# Design review: a minibinder for a Cohnella beta flower protein

The starting design is a 64-residue minibinder that sets its first strand and first helix against loops of the target, a 4-fold beta flower domain-containing protein from Cohnella.

Target sequence: MNDWYFDRFGQAAFVLAEGDRFVSRNGRNLGWLHLGKQVFSLTGQPLGWLDNGVLRDRSGGVVGFMRSAGPYLPSIPGMSGAPGTPSIPGRPAKPGFAGSVSDPGNGGWSNKTIREFFGTDV

Starting binder: MEELMRLEAEEDTFEEAKEAVKEVLEQLKKEGKKFRLISERQFLAKNDKGEIVAKLIVEIEVSN

The binder's strand runs along target A93 to G96, pairing backbone to backbone. Its helix crosses target P92 and A93 and reaches N29, L42, T43, G119 and T120. Every structure and outcome here is a computer prediction, not a laboratory measurement. Each candidate carries one or two swaps in the parent, the best binder so far.

## 1. E31S

Binder E31, on the helix, hydrogen-bonds to target T43. The E31S form is predicted to perform far worse than the parent. S31 keeps no steady contact, probably because serine is too short to reach T43.

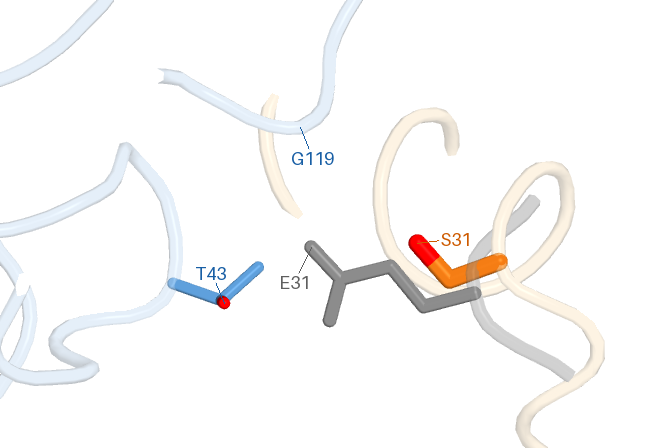
E31S near target T43 and G119, with the old side chain gray, the new one orange and target residues blue. These views use one predicted model apiece and draw its polar contacts as dashes; the text counts only contacts that most of the models share.

## 2. E23V/Q27N

On the helix, E23 hydrogen-bonds to target N29 and lies against P92. Q27 rests on target L42 and T43 and hydrogen-bonds to T120 and the G119 backbone. The computed outcome is a large loss, with no reliable pose. Valine's side chain cannot hydrogen-bond and asparagine shortens the reach, so either swap could be responsible.

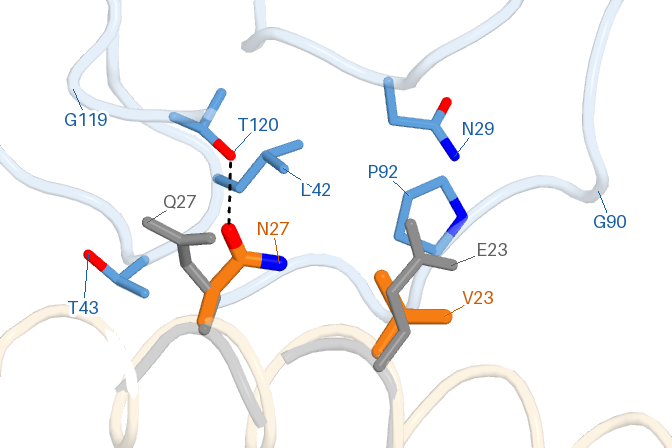
E23V/Q27N with target N29, L42, T43, G90, P92, G119 and T120.

## 3. L7A

Binder L7, on the strand, sits against target P95. L7A is expected to make the binder inferior to the parent. A7 only grazes target A93, K94 and P95, suggesting that a methyl group covers too little of the proline ring.

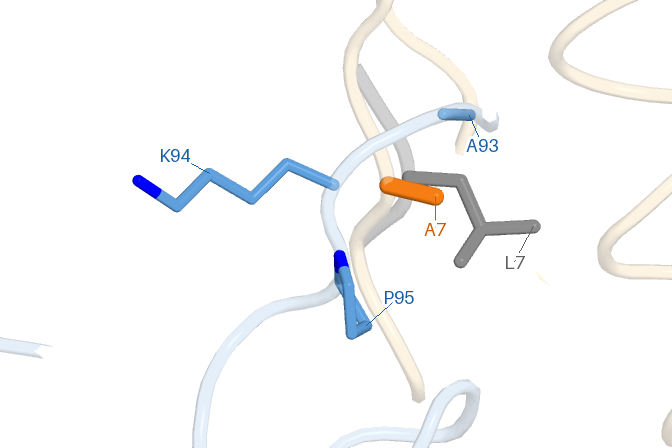
L7A beside target A93, K94 and P95.

## 4. V24K

Binder V24, on the helix, nestles against target A93. V24K leaves a much weaker binder in the prediction, with no dependable placement. A long, charged lysine probably fits poorly into this close, nonpolar contact.

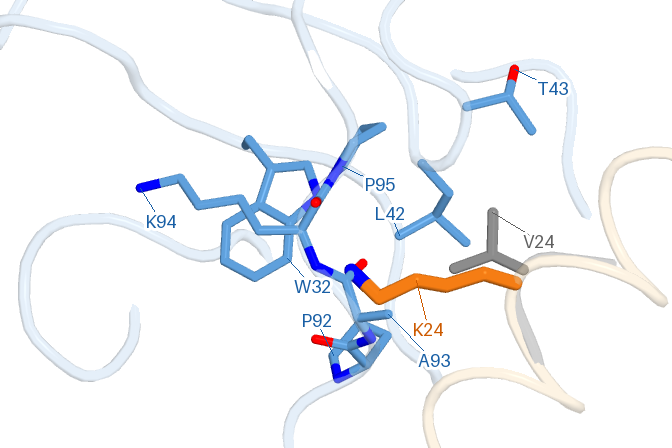
V24K laid onto the parent's pose, among target W32, L42, T43 and P92 to P95.

## 5. E31K

This swap reverses the charge of E31, the hydrogen-bond partner of target T43. The E31K form performs far worse than the parent in the model. K31 bonds to the target G119 backbone, while binder Q27 loses both its own bond there and its packing on T43. The lysine may be displacing a useful neighbor.

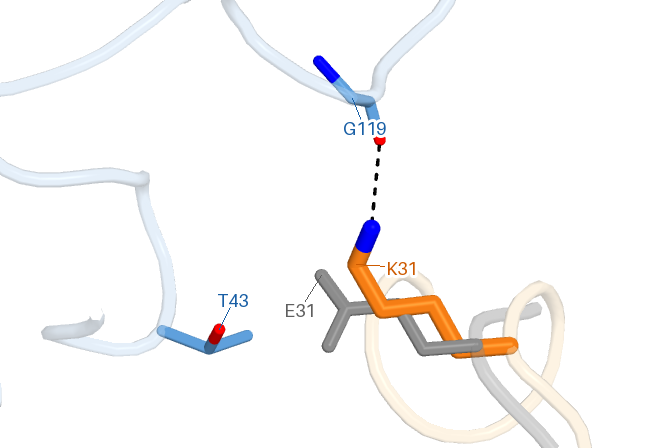
E31K with target T43 and G119.

## 6. A9W

Binder A9, on the strand, touches target A93. The predicted result of A9W is a large loss. No convincing pose emerges, likely because the indole ring needs far more room than the methyl it replaces.

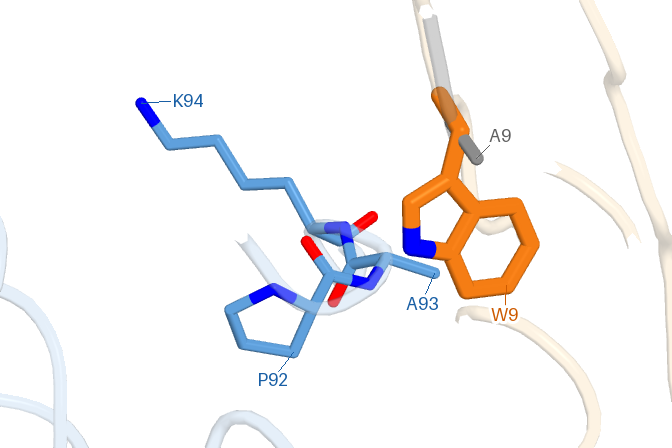
A9W laid onto the parent's pose, near target P92, A93 and K94.

## 7. E8D/A20R

Strand residue E8 pairs with the target K94 backbone. Helix residue A20 lies against target P92 and A93 and makes a backbone hydrogen bond with A93. E8D/A20R is predicted to make the binder far inferior to the parent.

D8 keeps its pairing and R20 still packs, but the bond to A93 disappears. Binder V21 also loses target A93, and binder E23 loses N29 and P92. Arginine's bulk may shift the helix, though neither swap is tested alone.

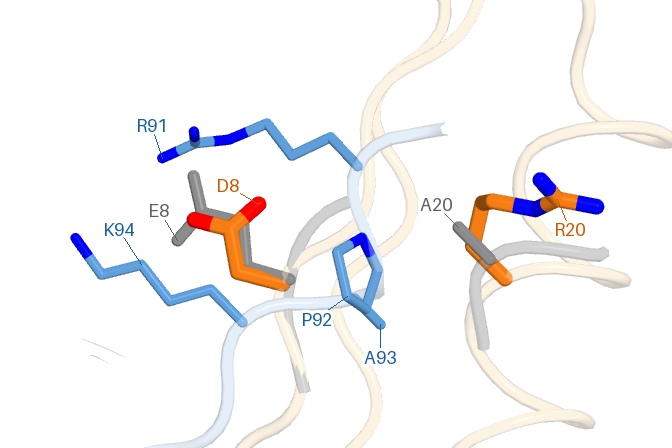
E8D/A20R with target R91 to K94.

## 8. A20M

Here only A20 changes, at its close contact with target P92 and A93. A20M leaves a much weaker predicted binder, without a trustworthy pose. Methionine is nonpolar like alanine, so size is the likely problem.

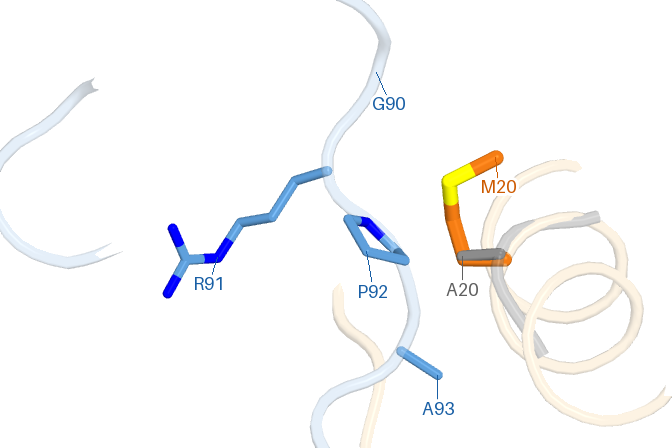
A20M against target G90 to A93.

## 9. E8M

Binder E8 meets target K94 through its backbone. The E8M form is computed to perform about on a par with the parent, which stays. M8 makes the same bond, plausibly because backbone pairing asks little of the side chain.

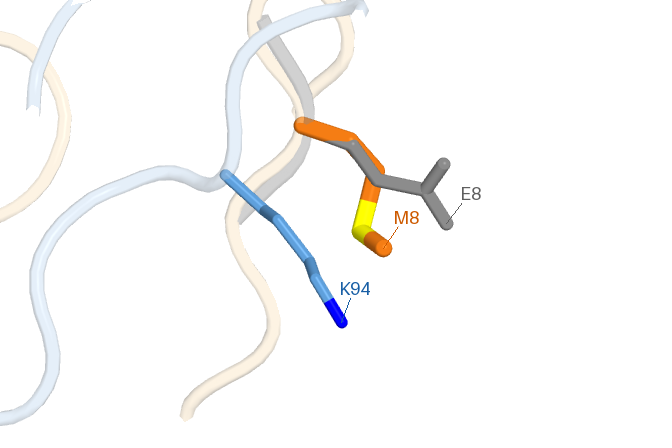
E8M beside target K94.

## 10. E11Q

Binder E11, on the strand, only brushes target R91. The predicted outcome of E11Q is an improvement, and this candidate becomes the parent. Q11 hydrogen-bonds to the R91 backbone. A likely reason is that its amide can donate a hydrogen bond, which a charged glutamate cannot.

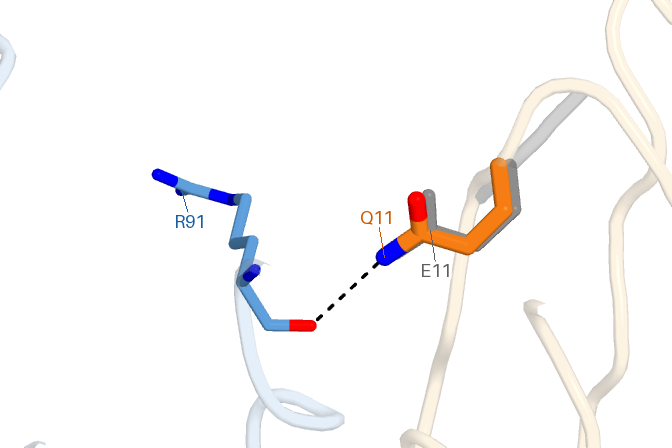
E11Q beside target R91.

## 11. A20Q/E31D

In the new parent, A20 touches target P92 and bonds to the A93 backbone, while E31 rests on and hydrogen-bonds to target T43. A20Q/E31D is expected to make the binder far inferior. The model settles on no firm pose. Crowding at 20 and lost reach at 31 both fit earlier candidates, but their effects cannot be separated.

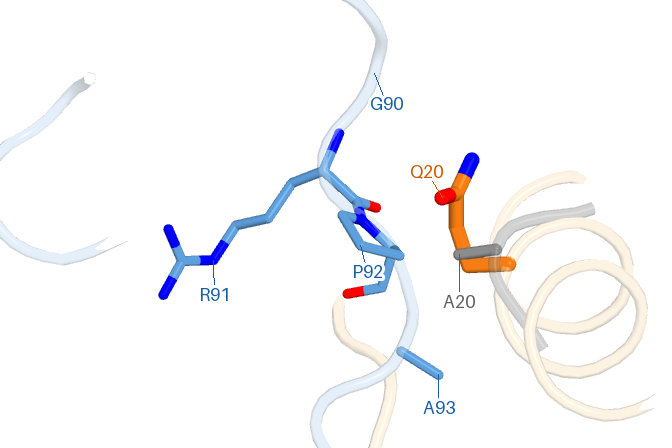
The A20Q swap with target G90 to A93.

## 12. R6V/K30N

Strand residue R6 pairs with the target G96 backbone. Helix residue K30 forms a salt bridge with target D121, though it also lies near the like-charged target R28. R6V/K30N leaves a weaker binder in the prediction. V6 keeps the pairing, whereas N30 has no lasting contact. The missing salt bridge is a plausible cause, but V6 may contribute.

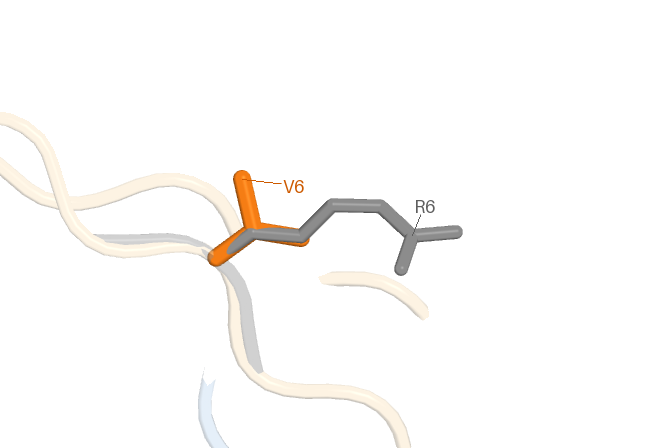
The R6V swap, with no target residue near enough to draw.

## 13. A9G/L28I

Binder A9 sits against target A93, and helix residue L28 against target T43. The A9G/L28I form is predicted to perform worse than the parent. Both contacts become glancing. Glycine removes the methyl and isoleucine branches closer to the backbone, so either could loosen the fit.

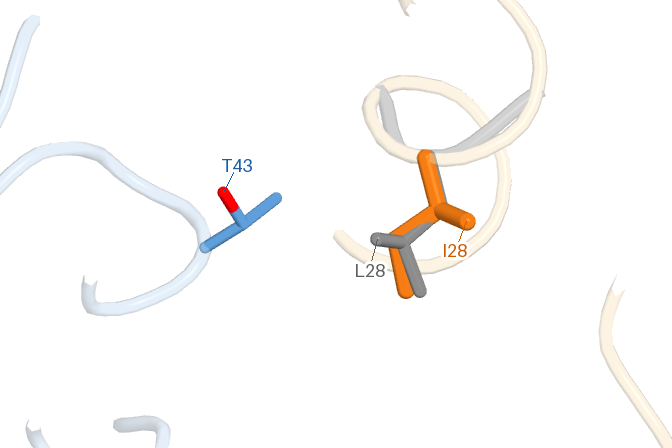
The L28I swap beside target T43.

## 14. A9L/E23K

Binder A9 touches target A93, while E23 bonds to target N29 and lies on P92. The modelled outcome is a large loss, and the pose becomes uncertain. Leucine may crowd A93, and lysine cannot accept a hydrogen bond as glutamate does. Neither swap can be singled out.

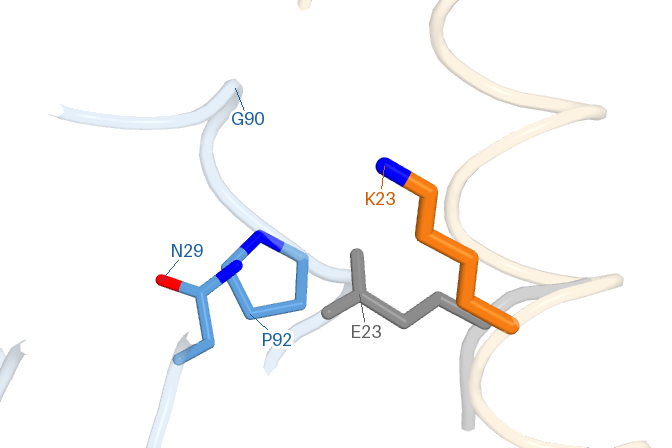
The E23K swap laid onto the parent's pose, near target N29, G90 and P92.

## 15. V24S

This swap shrinks V24, which presses on target A93. V24S is predicted to make the binder far inferior to the parent, with no well-defined pose. Together with V24K, this suggests that the position needs compact nonpolar bulk.

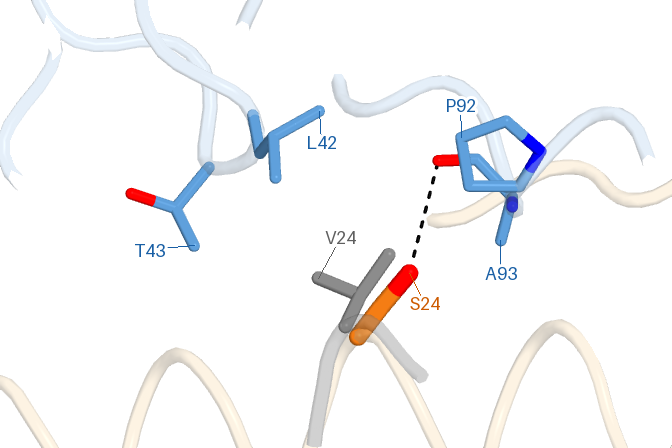
V24S with target L42, T43, P92 and A93.

## 16. E23N

Here E23, which contacts target N29 and P92, changes alone. E23N leaves a much weaker predicted binder. N23 holds neither contact. Asparagine can still hydrogen-bond, so glutamate's length, its charge or both probably matter.

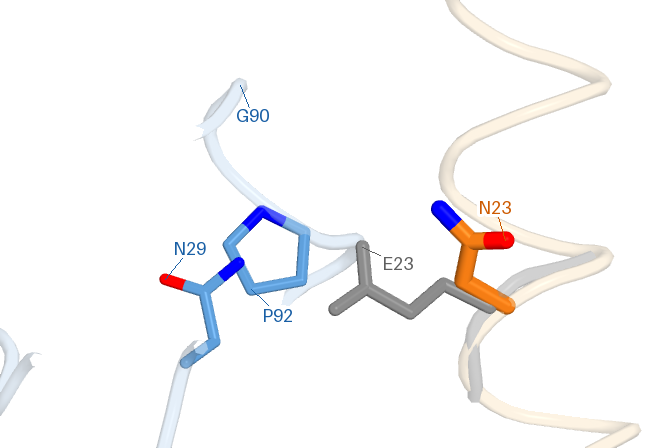
E23N with target N29, G90 and P92.

## 17. M5L/E61M

Binder M5, on the first strand, skims target T43, and E61, on the third strand, has no stable target contact. The M5L/E61M form is predicted to perform better than the parent and replaces it. L5 lightly touches target T43, P95 and G96, while M61 makes no steady contact. These contacts do not explain the gain, and neither swap can be credited alone.

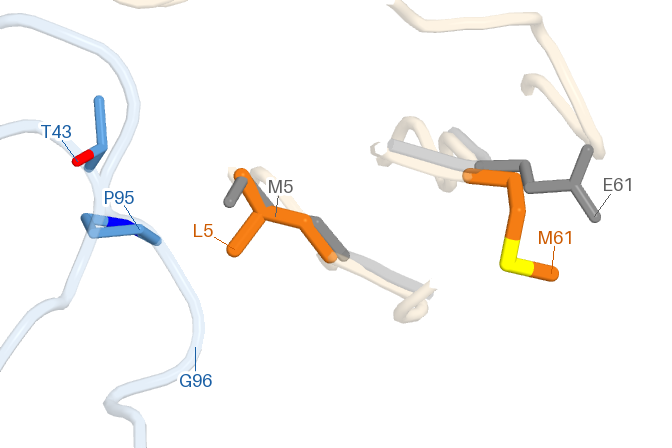
M5L/E61M with target T43, P95 and G96.

## The resulting design

The best design carries M5L/E11Q/E61M. It is predicted to bind far better than the start, with a confidently modelled interface.

Final binder: MEELLRLEAEQDTFEEAKEAVKEVLEQLKKEGKKFRLISERQFLAKNDKGEIVAKLIVEIMVSN

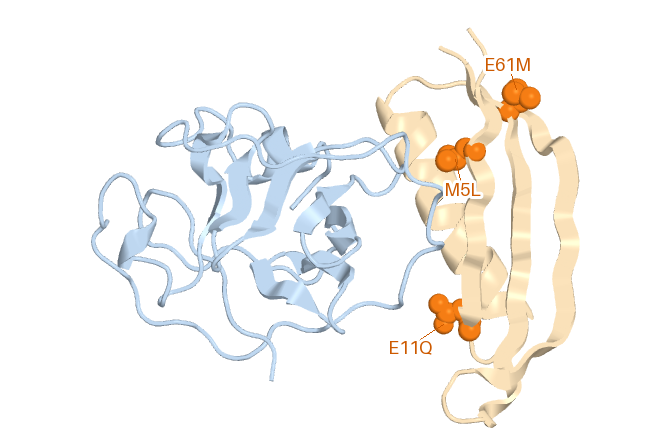
The final complex, with the target pale blue, the binder pale orange and the changed side chains as orange spheres.

## What this target wants

The predictions favor a strand paired with the backbone of target K94 and G96, through binder positions 8 and 6. Position 8 tolerates methionine. Side chains matter more at 7, where leucine covers target P95, and at 11, where glutamine bonds to the R91 backbone.

Around target P92 and A93, the predictions favor small nonpolar binder residues: A9, A20, V21 and V24. Position 21 is untested, but every candidate that enlarges 9 or 20, or makes 24 polar, fares far worse.

Farther along the helix, the preference is for long polar side chains: E23 for target N29, Q27 for G119 and T120, and K30 for D121, with L28 against T43. The evidence for 27, 28 and 30 comes only from paired swaps. E31 is also worth keeping, since every candidate replacing it fares far worse, although its bond to T43 is not among the final model's contacts. The predictions argue against shortening these polar side chains, reversing the glutamates' charge, or adding bulk against target A93.